# Swapping residues in an antibody against a Pseudomonas carrier domain-containing protein

The target, a carrier domain-containing protein from Pseudomonas: MPVTREDIVDVIRKAKAIEAPDRLRPELSITEQGVDSLGLFSIVLAVQDAYGITNNDAEVDQLQTLDDLVAYANTHSA

The starting antibody Fv, numbered sequentially along each chain: VH: EVQLQQSGPELEKPGASVKISCKASGYTFTSGEINWVKQSNGKSLEWIGNIYPSSGRTSYNQKFKGRATLTVDKSSSTAYMQLKSLTSEDSAVYYCARLRLLRLALIYWGQGTTLTVSS VL: DIQMTQSPASLSASVGETVTITCRASKNVNMLLAWYQQKQGKSPQLLVYNANKLAEGVPSRFSGSGSGTQFSLKINSLQPEDFGSYYCQHSLELPYTFGGGTKLEIK

Predicted starting complex, target first:
């Protein structure tokens, strides 16, 4: 089953990685929307934990948007 | 390779301003924050602030707020730090450094810019 | 601001010895602690992140340990290229702060 934007938002909300994750514009940089590097770190960890992803390669450094996280989860959960 | 190239040494008088540049290459400039660090007397390290190149959003150490200004030029992949109202206590080496997300650590450092403030 | 207290401020050791540098945070910083090496006249370089993870290319004779408020950097079998200054730094919250540094001199 493909991972959706809503699935990623639900993961972030359940983990309490940041406040009000449903207000994030999925195509815009998360840090542009007022989330600092610690917040983005928490989001990535929550997604990795939810989908059993253990890869910490350079791919993670390029995750900037919710849509990037959706693609990331789909790539690694198949 | 990731590289942060800083502008050369500066000599200034008290009360002046200085602007130091930090040109990034080898990675997507908008992918992470640029941090600025002061090293006094070849030893003490102090965080000045950071900037997110994607938005221009900044945060400052309270010690430097009002005197330091961080900016970026996305078209040239260059970050800048301006420091005004200089005193002899501002004589130091200034570094720009990129934070790496999953490490939450400053993995890439510029070569440093020496600022000397003397009357 | 979180105070990072680093000790010792300086130490001398011979090649082949094992040294330990410590860092204490004034507040629980979890595992969000990094160690940097700075050789004379050079920029700091990352050695350890997340308290105990070695940065790429760092020799296995370096190791980090600790969590919360107490952290250590250990250098086994000291080599001539290991002399220089060492700094800890937390990344729990802004402002990031550094320890006062440890100057390691090799006899």
């Amino acid at each position: 089953m493909p991972v959706t934007r809503e699935d990623i938002v639900d993961v972030i909300r359940k983990a309490k990685a940041i406040e009000a994750p449903d207000r994030l514009r999925p195509e815009l940089s998360i840090t542009e929307q007022g989330v600092d590097s610690l917040g983005l770190f928490s989001i990535v960890l929550a997604v990795q934990d939810a989908y059993g992803i253990t890869n910490n390669d350079a791919e993670v450094d390029q995750l900037q948007t919710l849509d990037d996280l959706v693609a990331y989860a789909n790539t690694h959960s198949a | 390779e990731v590289q942060l190239q800083q502008s050369g040494p500066e000599l200034e008088k008290p009360g002046a301003s200085v602007k130091i540049s930090c040109k990034a290459s080898g990675y997507t400039f908008t992918s992470g924050e640029i941090n600025w660090v002061k090293q006094s007397n070849g030893k003490s390290l102090e965080w000045i602030g950071n900037i997110y190149p994607s938005s221009g959003r900044t945060s400052y150490n309270q010690k430097f707020k009002g005197r330091a200004t961080l900016t970026v030029d996305k078209s040239s992949s260059t970050a800048y730090m301006q420091l005004k109202s200089l005193t002899s206590e501002d004589s130091a080496v200034y570094y720009c450094a990129r934070l790496r997300l999953l490490r939450l650590a400053l993995i890439y450092w510029g070569q440093g810019t020496t600022l000397t403030v003397s009357s | 601001d979180i105070q990072m207290t680093q000790s010792p401020a300086s130490l001398s050791a011979s090649v082949g010895e094992t040294v330990t540098i410590t860092c204490r945070a004034s507040k629980n910083v979890n595992m969000l602690l990094a160690w940097y090496q700075q050789k004379q006249g050079k920029s700091p370089q990352l050695l350890v992140y997340n308290a105990n993870k070695l940065a790429e290319g760092v020799p296995s004779r370096f190791s980090g340990s600790g969590s919360g408020t107490q952290f250590s950097l250990k250098i086994n079998s000291l080599q001539p290229e290991d002399f220089g200054s060492y700094y800890c730094q937390h990344s729990l919250e802004l402002p990031y702060t550094f320890g006062g540094g440890t100057k390691l001199e090799i006899k």

Every structure and outcome here comes from computational prediction of the interface, not from measurement.

## Heavy I107G

Q: Does heavy I107G damage the interface with the target?

A: No, it is predicted to benefit binding. Neither isoleucine nor glycine holds a steady target contact at this CDR-H3 position, but contacts appear elsewhere. Heavy T28 hydrogen-bonds to target Q62, heavy S31 rests against target Q64, and heavy R98 hydrogen-bonds to the backbone of target D61. Small, flexible glycine may let the loops settle differently. This mutant becomes the running best.

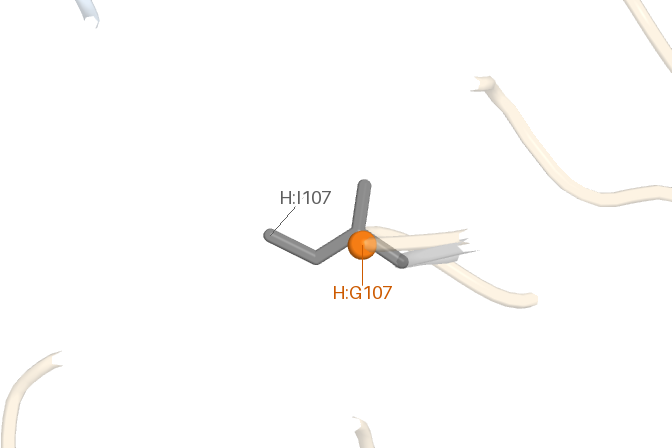
Heavy I107G, with the old side chain gray and the new one orange; target residues, blue in these close-ups, are too distant to appear. In every panel, a dashed line is a polar contact in that particular model; a bond that most other predictions lack is treated as absent in the text.

## Heavy L101K

Q: How would you describe the impact of heavy L101K on binding?

A: Negligible, the prediction says. In CDR-H3, leucine lies against target L40 and F41. Lysine keeps L40 and the backbone hydrogen bond to target D61, trades F41 for packing on target V60 and D61, and adds hydrogen bonds to the backbone of target D61 and L63. However, heavy L102 also loses target F41, and light E56 comes near the like-charged target D57. Gains and costs seem to cancel, so leucine stays.

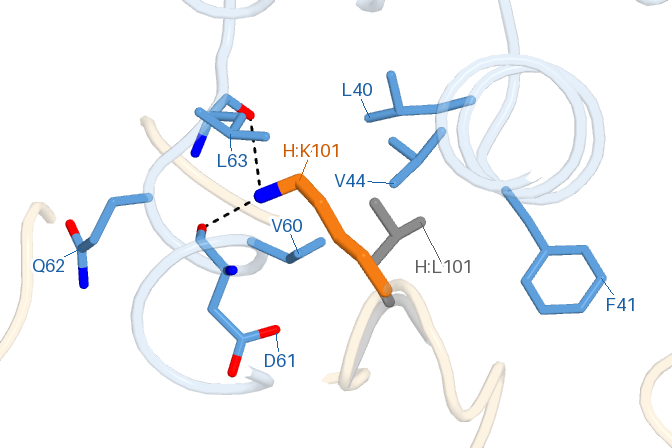
Heavy L101K with target L40, F41, V44, V60, D61, Q62 and L63.

## Heavy R98L

Q: Can heavy R98L be regarded as beneficial for engaging the target?

A: No, it is modelled as detrimental. This CDR-H3 arginine donates a hydrogen bond to the backbone of target D61. Leucine is shorter, has no side-chain donor and makes no lasting contact, which probably explains the decline. The running best keeps arginine.

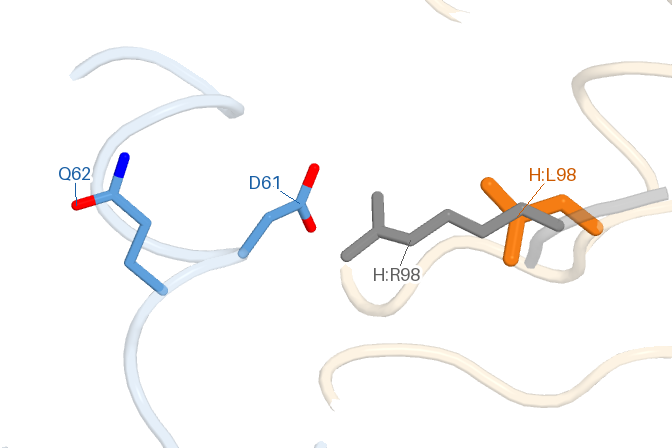
Heavy R98L with target D61 and Q62.

## Heavy Y52L

Q: Is the heavy Y52L mutant a stronger binder?

A: No, it is predicted to be weaker. The CDR-H2 tyrosine sits against target T31 and D36 and hydrogen-bonds to both the side chain and backbone of target S37. Leucine retains only the T31 contact. Heavy R57 and R98 also lose their bonds to the backbone of target T31 and D61, respectively. This polar patch appears to suit a ring tipped with a hydroxyl, and tyrosine stays.

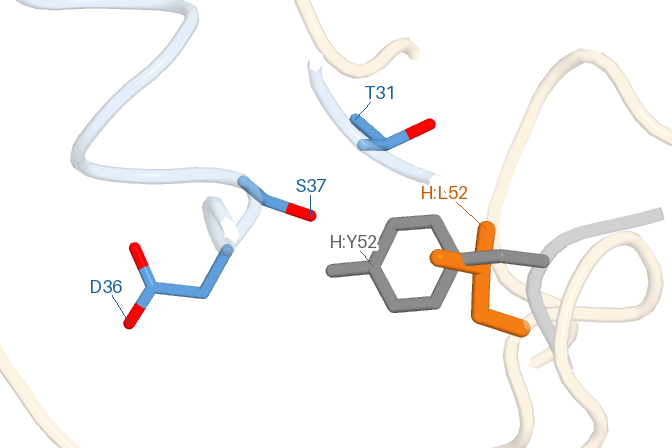
Heavy Y52L with target T31, D36 and S37.

## Light N30L

Q: Real talk, is light N30L bad news for binding?

A: No, the predicted news is neutral. Neither asparagine nor leucine engages the target steadily from this CDR-L1 position, so the extra hydrophobic surface presumably has nothing to meet. The swap is not kept.

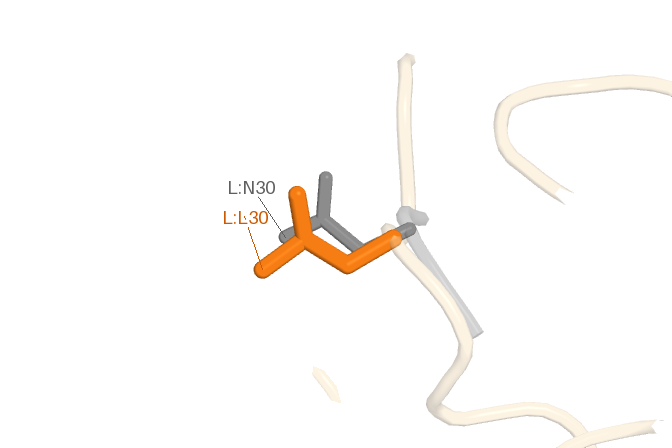
Light N30L, with no target residue near enough to draw.

## Heavy L102S

Q: Can the heavy L102S mutant out-bind the running best?

A: Yes, and by a wide predicted margin. Leucine at this CDR-H3 position leans on target F41, V44 and V60. Serine gives up F41 and V44, keeps V60, picks up target D57, and hydrogen-bonds to target D61 through both its backbone and its hydroxyl. Heavy S31 also gains a hydrogen bond to target Q62. A small donor that pairs with the aspartate seems worth more here than hydrophobic bulk. Serine joins heavy I107G in the running best.

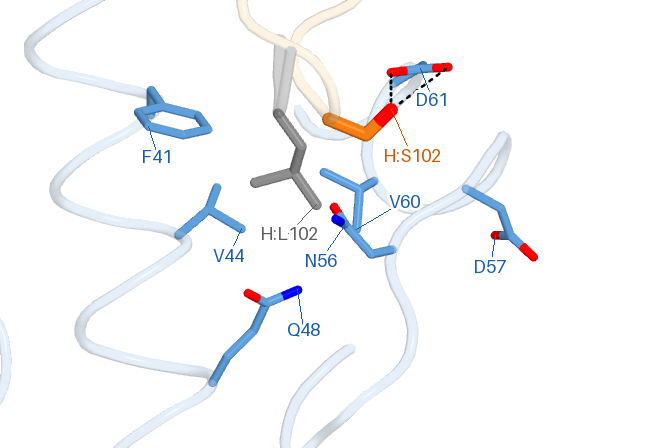
Heavy L102S with target F41, V44, Q48, N56, D57, V60 and D61.

## Heavy S54P

Q: Would heavy S54P harm the interface?

A: Yes, binding is expected to suffer badly. The CDR-H2 serine nestles against target E32, which proline only grazes. In neighboring CDR-H1, heavy T28 and S31 lose hydrogen bonds to target Q62, and heavy T30 loses its bond to target Q64. A new bond from heavy Y52 to target T31 and packing of light L32 on target F41 do not compensate. Proline's rigid ring may shift how the loops meet the target. Serine stays.

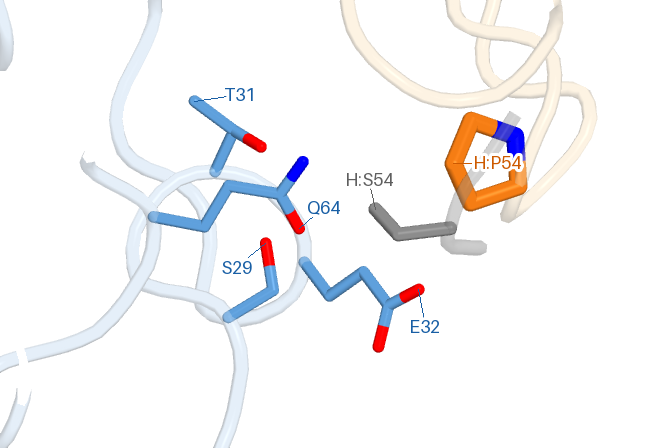
Heavy S54P with target S29, T31, E32 and Q64.

## Light L92I

Q: What impact does light L92I have on binding?

A: Next to none is predicted. Leucine in CDR-L3 only brushes target L38, and isoleucine does the same. Moving a branch on so peripheral a side chain apparently matters little, and the running best stands.

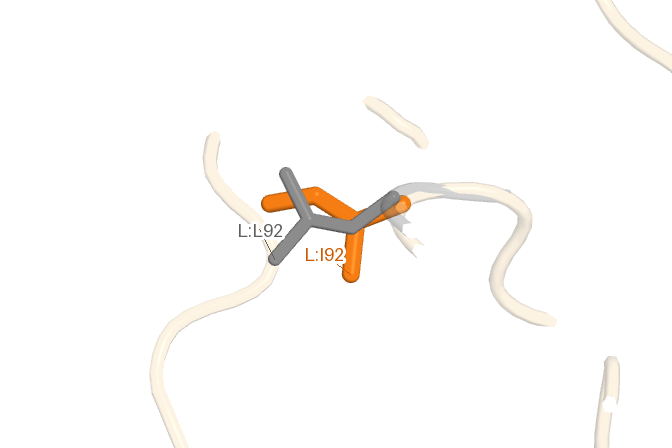
Light L92I, with no target residue within drawing range.

## Light L92R

Q: Can light L92R be counted as a benefit to binding?

A: No, it is computed to be inconsequential. Arginine brings length and positive charge, yet it skims target L38 just as leucine does and forms no salt bridge. Leucine remains.

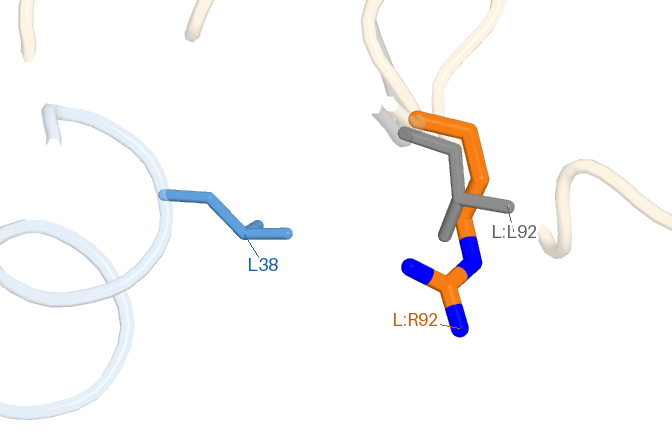
Light L92R with target L38.

## Heavy R103N

Q: Does heavy R103N make a stronger binder?

A: No, it is predicted to bind about as well. This CDR-H3 arginine has only glancing contact with target D57, and asparagine has equally faint contact with target F41. Heavy L101 gains packing on target V44, without a clear payoff. The positive charge looks dispensable, but the swap is not carried forward.

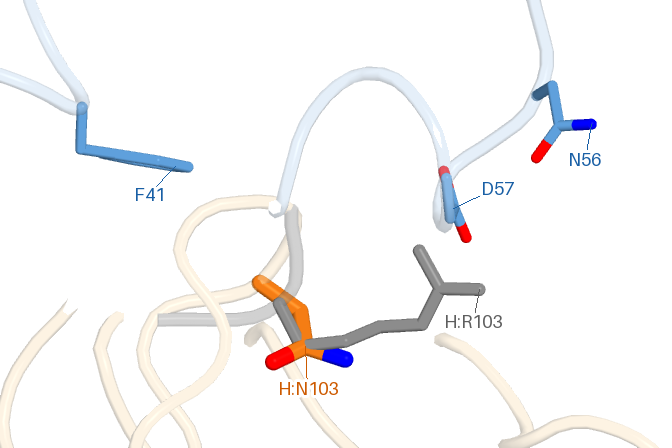
Heavy R103N with target F41, N56 and D57.

## Light L92F

Q: Honestly, is light L92F bad news for binding?

A: No, it is neutral in the model. The aromatic ring hardly reaches target L38, like the leucine it replaces. With branched, charged and aromatic side chains all tying, this position seems to contribute little. The running best is unchanged.

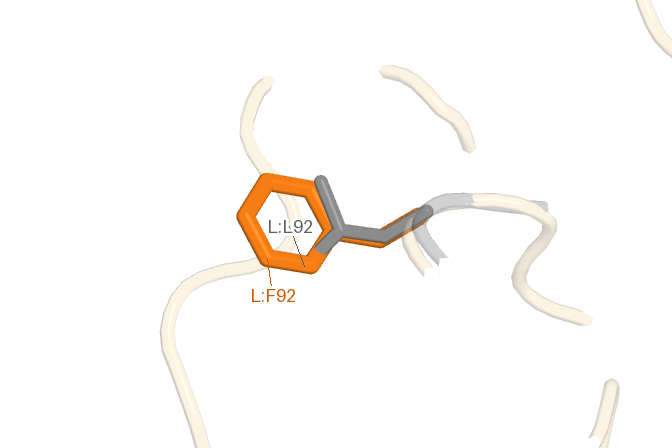
Light L92F, with no target residue close enough to show.

## Heavy T30L

Q: Can the heavy T30L mutant beat the running best?

A: No, its predicted binding falls short. The CDR-H1 threonine hydrogen-bonds to target Q64, while leucine makes only marginal contact with it. A glutamine amide pairs well with a hydroxyl, and losing that pairing is the likely cost. Threonine stays.

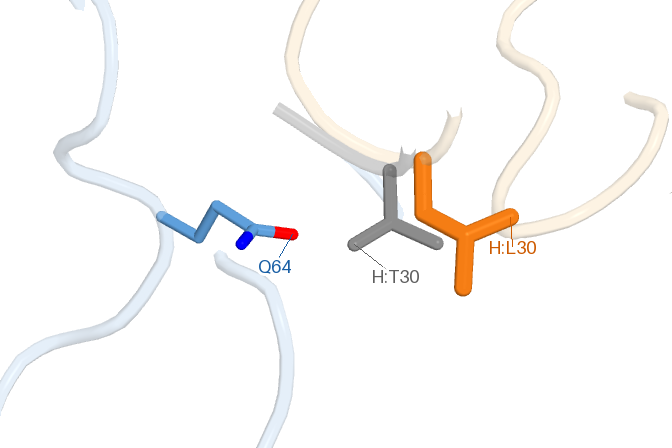
Heavy T30L with target Q64.

## Light Y49L

Q: Can you tell me whether light Y49L damages the interface?

A: Yes, predicted binding drops sharply. This framework tyrosine has no steady target contact, and leucine scarcely meets target D57, so direct contacts don't explain the result. Elsewhere, heavy S31 loses its hydrogen bond and packing with target Q62, and heavy R100 stops packing against target D61. The ring may support the heavy-chain loops from behind. Tyrosine is retained.

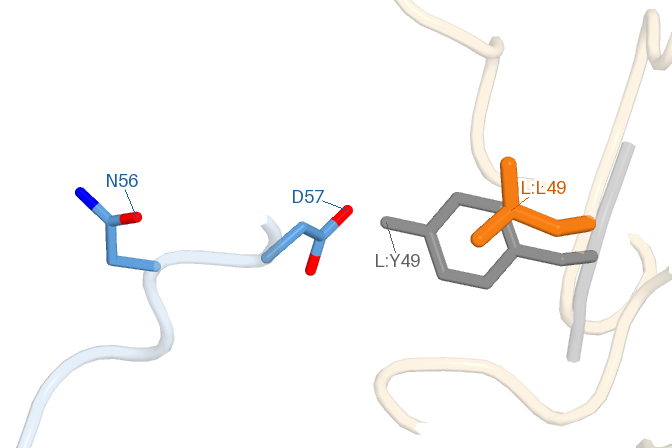
Light Y49L with target N56 and D57.

## Heavy R103S

Q: How would you sum up the effect of heavy R103S on binding?

A: Positive, according to the prediction. Arginine grazes target D57 and serine grazes target F41, so the action is in their neighbors. Heavy L101 gains target V44, and the backbone of heavy S102 hydrogen-bonds to target N56. Meanwhile, heavy S102 stops packing on target D57, and heavy S31 loses its bond to target Q62. Asparagine also brought the V44 contact and only tied, so the N56 bond, perhaps allowed by serine's smaller size, is the likelier advantage. This mutant becomes the running best.

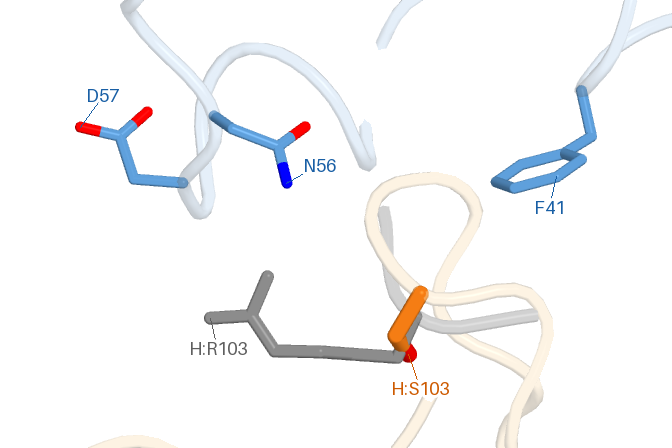
Heavy R103S with target F41, N56 and D57.

## Heavy R100Y

Q: Can heavy R100Y be considered helpful for engaging the target?

A: No, it is predicted to be strongly detrimental. The CDR-H3 arginine lies against target D61 and forms a salt bridge with it. Tyrosine keeps the packing but has no charge to offer. Heavy R98 also loses its bond to that aspartate's backbone, while heavy T28 and S31 lose contacts with target Q62. New packing of heavy R57 on target G34 and heavy S102 on target D57 is not enough. The salt bridge probably steadies this whole region, and arginine stays.

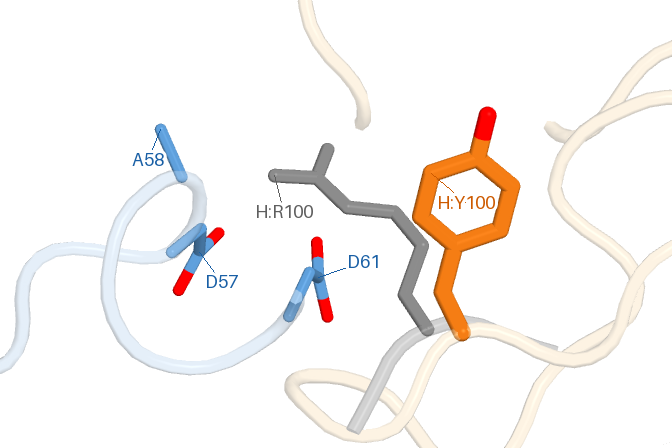
Heavy R100Y with target D57, A58 and D61.

## The resulting design

The best design overall carries heavy L102S + R103S + I107G. It is predicted to bind far better than the starting antibody, and its modelled interface is confident.

Its sequence: VH: EVQLQQSGPELEKPGASVKISCKASGYTFTSGEINWVKQSNGKSLEWIGNIYPSSGRTSYNQKFKGRATLTVDKSSSTAYMQLKSLTSEDSAVYYCARLRLSSLALGYWGQGTTLTVSS VL: DIQMTQSPASLSASVGETVTITCRASKNVNMLLAWYQQKQGKSPQLLVYNANKLAEGVPSRFSGSGSGTQFSLKINSLQPEDFGSYYCQHSLELPYTFGGGTKLEIK

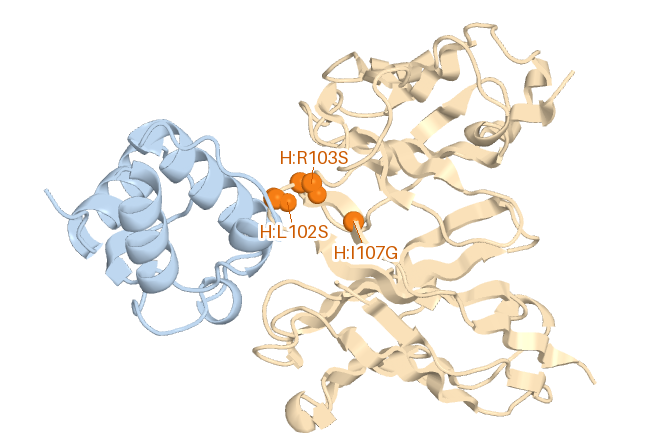
The final complex, with the target pale blue, the binder pale orange and the side chains that differ from the start as orange spheres.

## What this target wants from a binder

The predictions favor a heavy-chain interface centered on target D61. That aspartate takes a positive charge from heavy R100, a backbone-directed hydrogen bond from heavy R98 and a small hydroxyl from heavy S102. Serine at heavy 103 and glycine at heavy 107 seem to help indirectly.

Nearby, heavy L101 and L104 cover the hydrophobic patch of target L38, L40, F41 and V44, although lysine ties at heavy 101. Target Q62 and Q64 suit the small polar side chains of heavy T28, T30 and S31. Around target T31 and S37, the predictions favor tyrosine at heavy 52, alongside hydrogen bonds from the untested heavy E33 and R57.

The modelled outcomes argue against trading the hydrogen-bonding heavy T30, Y52 or R98 for leucine, removing the charge at heavy 100, or placing proline at heavy 54. They also favor keeping light Y49, despite its lack of steady target contact. Light 30 and 92 accept the swaps tried but show no predicted gain from them.